A binder for this site on a copper-binding protein from Pseudomonadota faces a mixed chemical surface. Greasy isoleucine, methionine and valine side chains lie among serines, amides and a histidine. Covering the nonpolar groups releases water, but any polar group covered along with them needs a new hydrogen-bond partner.

Target sequence: MRLVHRGAFAVFTLCSLLATGAAAHHSTAEFDYSKQVTIKGKVKEVQWTNPHSYIQLLVDGEDGKQVQWSVEIGSPSININMGWKKNSVKPGDEVTMLLSPARSGKPYGTLRVLTFPDGRELKGVAAQVGARPAPGR

Starting minibinder, 68 residues: NLKELRKEFFKVVAKKNKEGNIEILELLEQVMDSPKITEEQLKELIKKFKEEGPKAGLEAFKEVMASQ

Folding the sequences together gives this model.
């Protein structure tokens, strides 16, 4: 009797959470826009995908080990409207990124500004539209 | 055409979102990538942002997205 009641509640609750979570929260809930972090490294991969594209960046850590950062950028259509091309960033490029980090503390972030060694910049969506946290953060 | 209106819409949102409302970021992404948005909806959104400001523009965003 006890297992049947527990199973029924768990399934119902999980379905409700999945429906809510899927629709609303993948960008702003995941990242802490009150913070900005600068990282520098070598591009491992560029994933030009929907609904968001990603840049995988290898960053040297304190112990000499590399940490892979997954850095979210806009969808392909949004990036093109901001002046990106599919090949604007390529594997092997060395870049500096200003990003807002994931709330989880994992090496994830959403791009604000990417800077090449020659000083050229590419902006992420948040920087381009001026998205910032509320005052007092 | 729709492509040119999306370019104008993006520029208007960027210009008018001086307070940096993060909610506009999510709705902007939805509007830019929606296959269902019409030229007339985009024209109205552009007009709302220009004439009534970012709060009214955001509410108009929500209405368009809720209708899809």
């Amino acid at each position: 009797m006890r297992l049947v009641h527990r199973g029924a509640f768990a399934v119902f609750t999980l379905c409700s959470l999945l429906a809510t979570g899927a629709a609303a929260h993948h960008s702003t809930a995941e990242f802490d826009y009150s913070k900005q972090v600068t990282i520098k490294g070598k591009v491992k991969e560029v994933q030009w995908t929907n609904p968001h594209s990603y840049i995988q960046l290898l960053v040297d850590g304190e112990d000499g080990k590399q940490v892979q950062w997954s850095v979210e950028i806009g969808s392909p259509s949004i990036n093109i409207n901001m002046g990106w091309k599919k090949n604007s960033v390529k594997p092997g490029d060395e870049v500096t990124m200003l990003l807002s980090p994931a709330r989880s503390g994992k090496p994830y972030g959403t791009l604000r500004v990417l800077t090449f060694p020659d000083g050229r910049e590419l902006k992420g969506v948040a920087a381009q539209v001026g998205a910032r946290p509320a005052p007092g953060r | 055409n729709l492509k040119e209106l999306r370019k104008e819409f993006f520029k208007v949102v960027a210009k008018k979102n001086k307070e940096g409302n993060i909610e506009i970021l999510e709705l902007l992404e939805q509007v830019m990538d929606s296959p269902k948005i019409t030229e007339e909806q985009l024209k109205e959104l552009i007009k709302k942002f220009k004439e009534e400001g970012p709060k009214a523009g955001l509410e108009a965003f929500k209405e368009v997205m809720a209708s899809q």

All structures and outcomes here are computed, and none is measured in an assay.

At the start, binder helix 1 lays F10 against target M82, Q128 and V129, and the following loop bonds to target V129 and R132. Binder helix 2 supplies nonpolar contacts through I22, L25 and M32, and hydrogen bonds through E26, E29 and D33. Each trial makes one or more swaps in the reference, meaning the best design so far, and is compared with it.

## Trial 1: D33S

The binder with D33S should bind the target less avidly than the reference. Binder D33, on helix 2, hydrogen-bonds to target S75 and S77. Serine is shorter and uncharged, so it may reach those partners less well, although the variant has no reliable pose to confirm this. D33 stays.

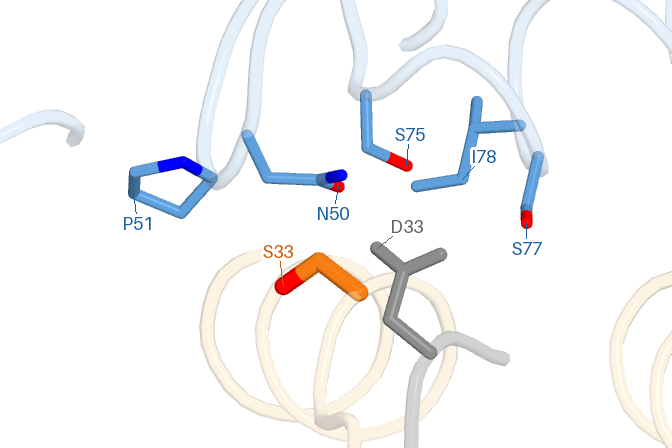
D33S near target S75, S77 and I78, with the old side chain gray, the new one orange and target residues blue. Only one of the repeated predictions is pictured each time, with dashes for its possible hydrogen bonds; the text follows the consensus of the predictions, so the two can differ.

## Trial 2: L28K

If L28K goes ahead, the reference is predicted to remain by far the better binder. Binder L28, on helix 2, only grazes target V129, and the lysine variant cannot be placed with confidence. The leucine may help hold the binder's helices together, a role that a charged side chain would fill poorly.

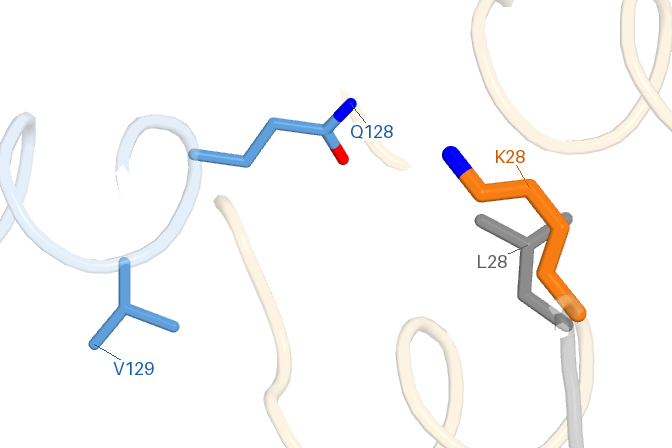
L28K beside target Q128 and V129.

## Trial 3: K15E+K18P

The K15E+K18P variant is expected to bind the target worse, and is dropped. Neither binder K15 on helix 1 nor K18 in the loop keeps a steady hold on the target, and the variant's pose is uncertain, so contacts do not explain the loss. Charge reversal or proline's constraint on the loop could be responsible.

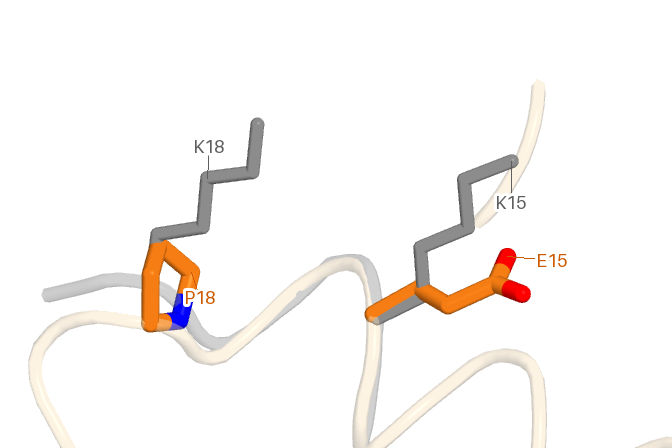
K15E+K18P laid onto the earlier design's pose, with no target residue close enough to draw.

## Trial 4: A14L

The binder is changed by A14L, and what follows is a predicted gain in binding. On helix 1, binder A14 rests against target V129, whereas L14 makes a backbone hydrogen bond to target Q128 in a shifted pose. Binder F10 leaves target Q128 and gains I78 and N81. Binder N17 trades its bond to target V129 for a backbone bond to Q128, and binder G20 loses its bond to target R132.

The larger nonpolar side chain seems to help by reseating the whole helix, which shows why contacts far from a swap are worth checking. This variant becomes the reference.

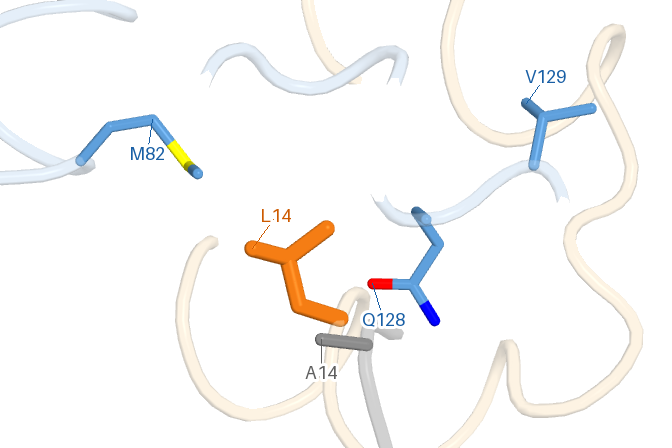
A14L among target M82, Q128 and V129.

## Trial 5: L28A

The L28A mutant is classed as strongly affinity-reducing in the prediction. In the shifted pose, binder L28 brushes target I78, while the alanine variant has no dependable placement. Removing bulk hurts even without adding charge, which suggests that leucine fills space needed to support the interface. L28 is kept.

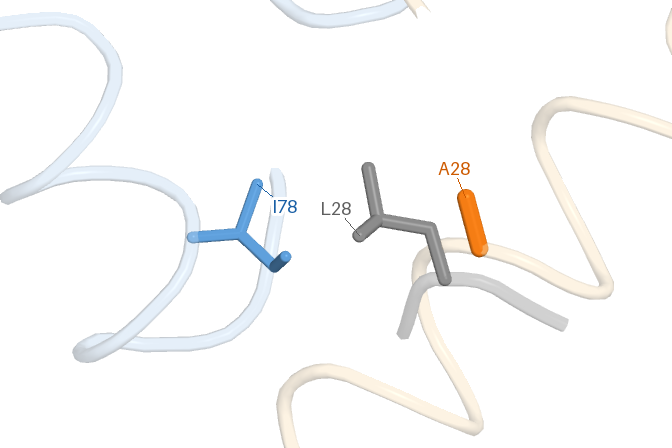
L28A next to target I78.

## Trial 6: F10L

The binder with F10L should bind far less avidly than the reference. Binder F10 sits against target I78, N81 and M82, and no trustworthy pose emerges with leucine. Nonpolar character alone is apparently insufficient, perhaps because the broad ring covers this patch as a smaller, branched chain cannot. F10 remains.

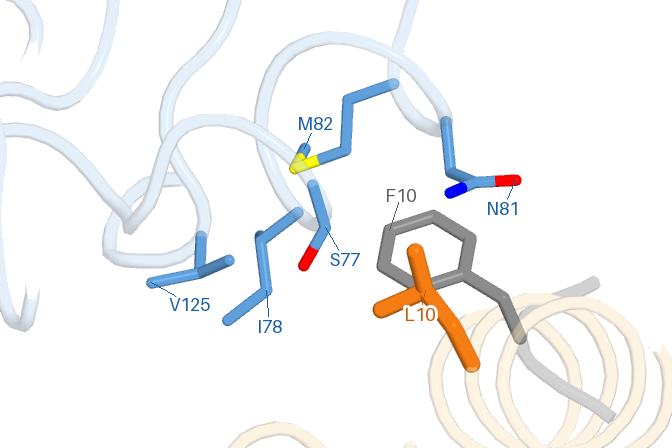
F10L with target S77, I78, N81, M82 and V125.

## Trial 7: K18R+L25M

If K18R+L25M goes ahead, the reference is expected to stay the better binder. Binder K18 skims target R132, but R18 finds no lasting partner. On helix 2, binder L25 lightly touches target V125, Q128 and V129, and M25 settles more firmly against V125 and Q128. Meanwhile, binder L14 and N17 lose their backbone bonds to target Q128. That loss may outweigh the closer packing, though neither swap is tested alone.

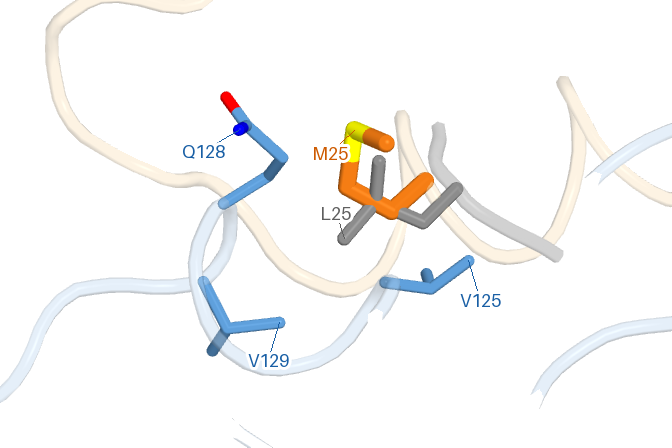
L25M beside target V125, Q128 and V129.

## Trial 8: G20Y+M32S

For the G20Y+M32S variant, the prediction is much worse binding, so both swaps are discarded. Binder G20, in the loop, has glancing contact with target Q128 and V129, and binder M32, on helix 2, leans on target I78. The variant's placement is unresolved. Tyrosine could strain a turn suited to glycine, serine could uncover the isoleucine, or both.

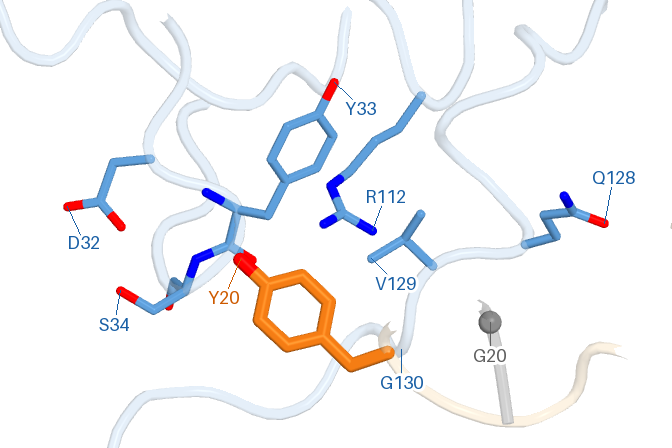
G20Y with nearby target residues, including Y33, Q128, V129 and G130.

## Trial 9: L28V+D33L

The binder is changed by L28V+D33L, and the computed result is a large impairment of binding. In the reference, binder L28 grazes target I78 and binder D33 bonds to target S75 and S77; the variant gives no reliable pose. A leucine side chain cannot make those bonds, and valine is smaller than leucine and less suited to a helix. Either could matter, and neither is kept.

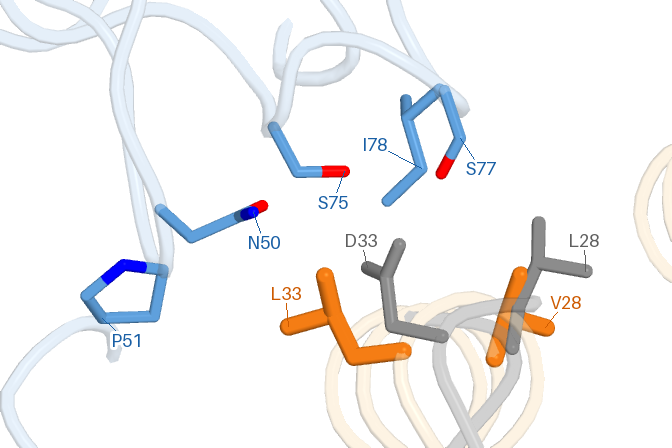
L28V+D33L near target N50, P51, S75, S77 and I78.

## Trial 10: K7S+L14M

The K7S+L14M mutant is predicted to be affinity-enhancing. On helix 1, binder K7 only brushes target N81, whereas S7 hydrogen-bonds to it. Binder M14 keeps the backbone bond to target Q128 and adds packing against that residue, while binder L25 now nestles against target V125.

Flexible, unbranched methionine may follow the glutamine's surface better than leucine does, but the gain belongs to the pair of swaps. Both enter the reference.

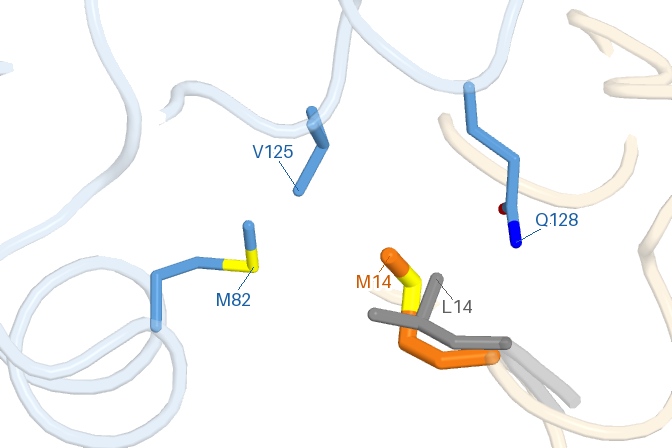
L14M among target M82, V125 and Q128.

## Trial 11: F10R+I22K

The binder with F10R+I22K should bind much less avidly than the reference, which stands. Binder F10 covers target I78, N81 and M82, and binder I22, on helix 2, lies against target Y33 and V129. The new side chains cannot be confidently located. Both swaps bring positive charge to largely nonpolar contacts, where shedding water is probably costly.

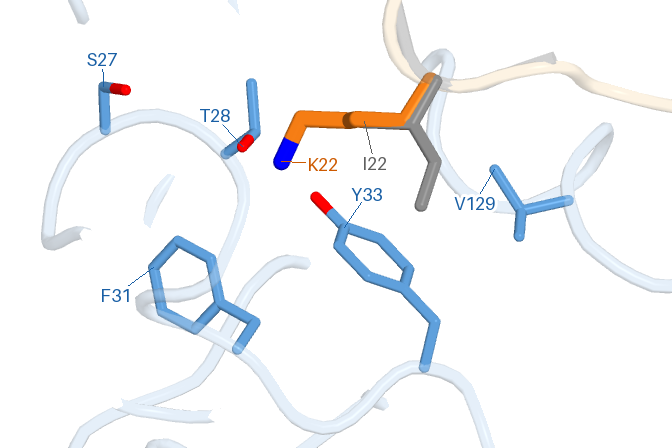
I22K laid onto the earlier design's pose, near target T28, F31, Y33 and V129.

## Trial 12: M14Q+E29R

If M14Q+E29R goes ahead, the reference should remain much the better binder, as modelled. Binder Q14 retains the backbone bond to target Q128 but loses methionine's packing. On helix 2, binder E29 bonds to target H52 and rests on I78, while R29 instead forms a salt bridge with target E72. Binder E26 also loses its bond to the backbone of target T28. The new salt bridge apparently cannot repay what the two swaps give up.

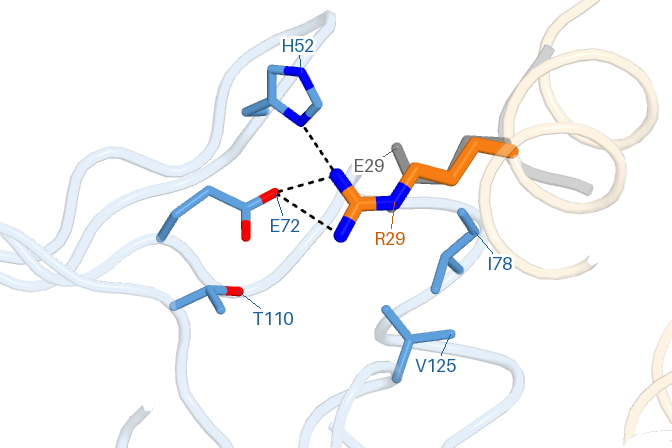
E29R with target H52, E72, I78, T110 and V125.

## Trial 13: M14N

The M14N variant is predicted to bind the target far worse. Binder N14 hydrogen-bonds to target Q128, but methionine's packing is gone, as is the backbone bond from binder N17 to that glutamine. A short polar side chain seems a poor substitute for a long nonpolar one, even facing a polar partner. M14 stays.

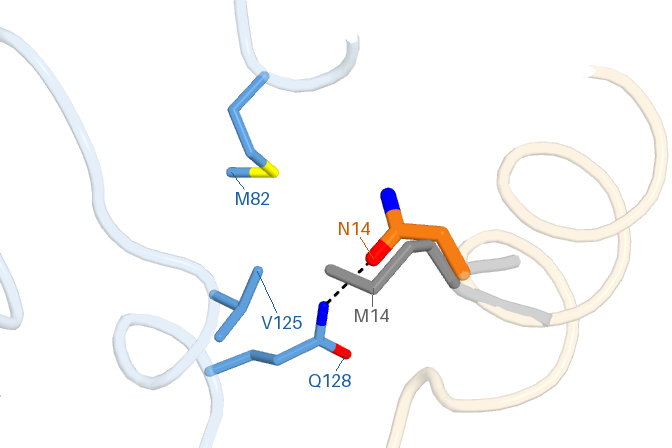
M14N beside target M82, V125 and Q128.

## Trial 14: M14N+E19D

The binder is changed by M14N+E19D, and a large loss of binding is expected to follow. Binder N14 now hardly reaches target Q128, which M14 both bonds to and lies against. In the loop, binder E19 skims target Q128 and R132, and D19 skims only Q128. Binder E26 loses its bond to the target T28 backbone. Because M14N alone already fares very poorly, all that can be said of E19D is that it brings no rescue. Neither is retained.

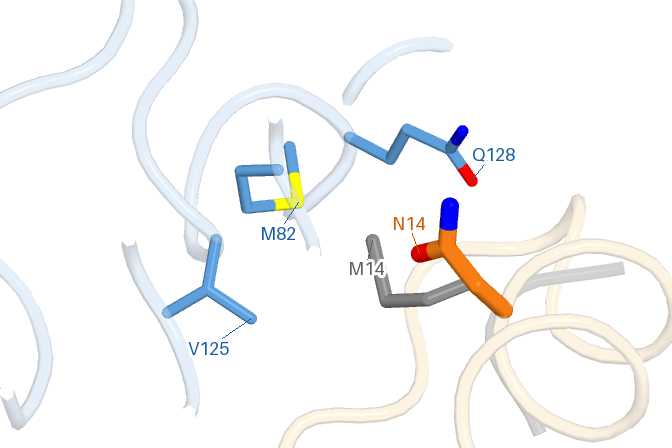
M14N in the paired variant, with target M82, V125 and Q128.

## Trial 15: F10S+L28F

The F10S+L28F mutant is computed to be strongly affinity-reducing, and is set aside. Binder F10 and L28 both press on target I78 in this reference, with F10 also covering target N81 and M82. The variant has no convincing pose. A ring added on helix 2 evidently does not make up for the one removed from helix 1, and might cause crowding of its own.

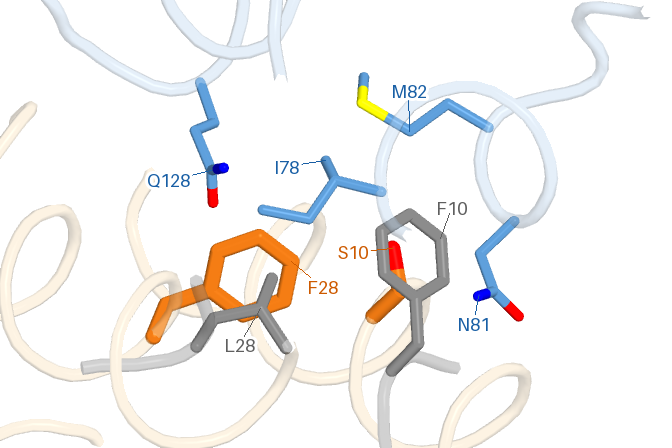
F10S+L28F near target I78, N81, M82 and Q128.

## Trial 16: L25Y+D33Y

The binder with L25Y+D33Y is expected to bind far less avidly than the reference. Binder L25 fits against target V125 and binder D33 bonds to target S75, but the tyrosines' contacts are uncertain. A bulky ring may overfill the first position or fail to reproduce aspartate's compact bond at the second. The reference is unchanged.

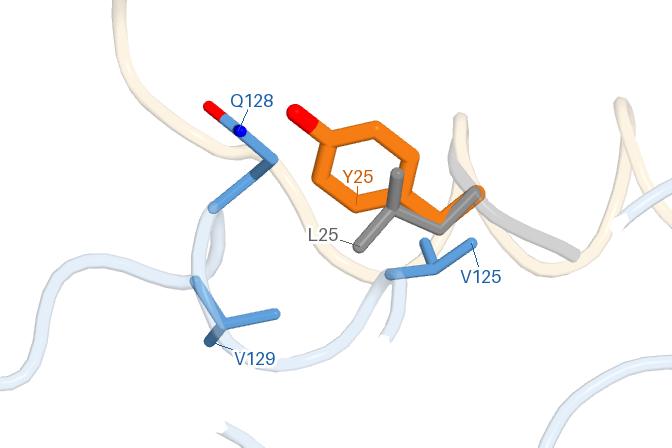
L25Y beside target V125, Q128 and V129.

## Trial 17: E19Y

If E19Y goes ahead, the reference is predicted to remain the better binder by a wide margin. Binder E19 only grazes target Q128 and R132, whereas Y19 makes a backbone bond to Q128 and lies against target R132 and P133. Binder G20 gains a backbone-to-backbone bond with target Q128, and binder N17 loses its own bond there. The contacts do not readily explain so large a drop, though the rearranged loop bonding may contribute.

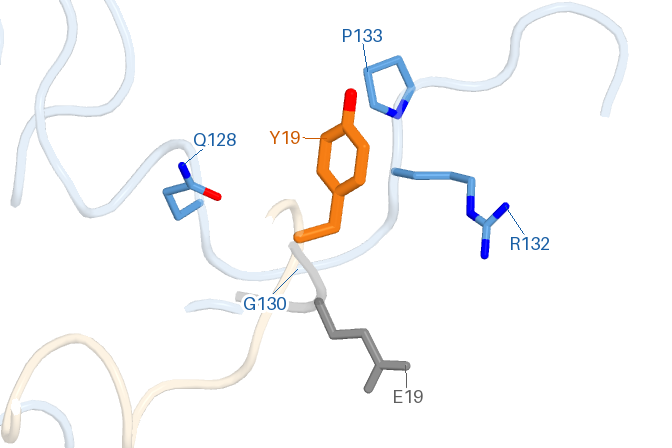
E19Y with target Q128, G130, R132 and P133.

## Trial 18: F10N+E29Y

For the F10N+E29Y variant, modelled binding is much worse, and neither swap carries forward. The swaps remove the binder ring that covers target I78, N81 and M82, along with the carboxylate that bonds to target H52. No dependable pose results. Both original residues also touch target I78, so poorer cover of that side chain is a plausible shared cost.

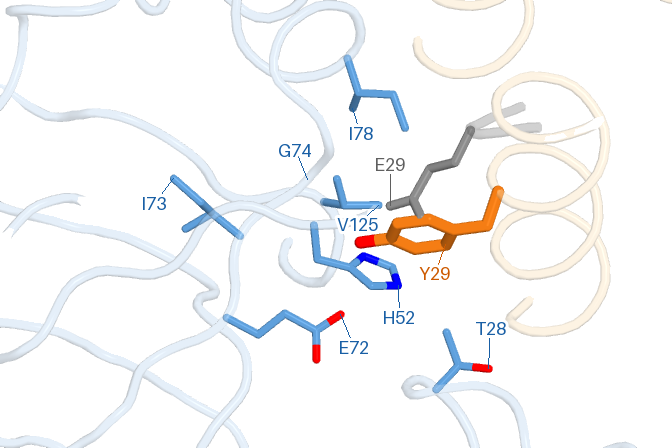
E29Y among target residues including T28, H52, E72 and I78.

## Trial 19: S7K+F61M

The binder is changed by S7K+F61M, and the predicted consequence is enhanced binding. Binder S7 gives up its hydrogen bond to target N81, which the restored K7 merely brushes. Binder position 61, on helix 4, has no sustained target contact as either phenylalanine or methionine. Contacts therefore do not explain the gain. Altered packing within the binder is possible, but F61M is not tested alone. Both swaps are kept.

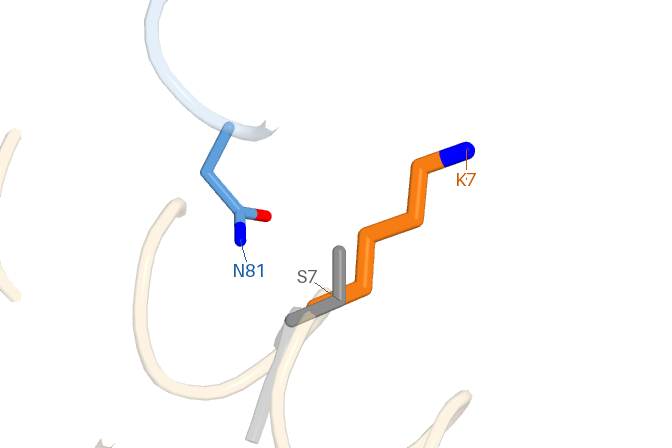
S7K next to target N81.

## The resulting design

The best design overall comes from trial 19: NLKELRKEFFKVVMKKNKEGNIEILELLEQVMDSPKITEEQLKELIKKFKEEGPKAGLEAMKEVMASQ

It differs from the start by A14M+F61M, since position 7 returns to lysine. It is predicted to bind far better than the start, and its interface is modelled with confidence.

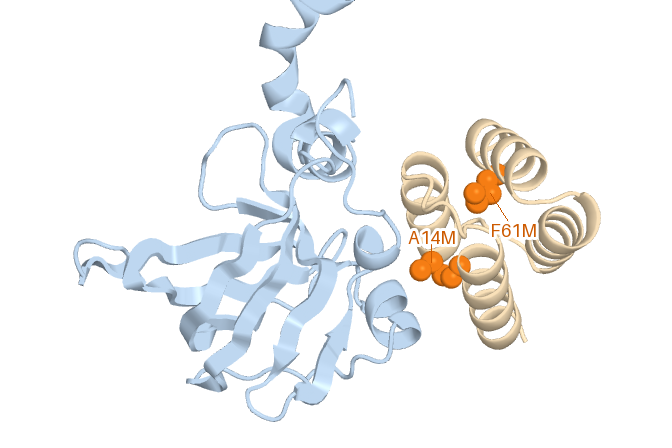
The whole final complex, with the target pale blue, the binder pale orange and side chains that differ from the start as orange spheres.

## What this target wants

The predictions favor nonpolar cover around target I78. Binder position 10 does best with phenylalanine, which spans target I78, N81 and M82; even leucine falls far short. Binder L28 is preferred to alanine or lysine despite its modest direct contact. Binder M32, I22 and L25 extend the cover over target I78, Y33 and V125 respectively, although they are varied only in paired swaps.

At binder position 14, the predictions favor a sizeable nonpolar side chain facing target Q128. Leucine beats alanine, and the best design carries methionine, with backbone bonds from binder M14 and N17 to that glutamine. Along helix 2, the favored designs keep acidic side chains: binder E26 for the target T28 backbone, E29 for target H52 and D33 for target S75. Of these, only D33 is tested alone.

The predictions argue against shrinking or charging the nonpolar positions, replacing those acids, and altering the loop between the first two helices, where every variant tried loses ground. An added hydrogen bond, salt bridge or aromatic contact does not ensure better predicted binding, especially when it displaces existing bonds to target Q128, H52 or T28.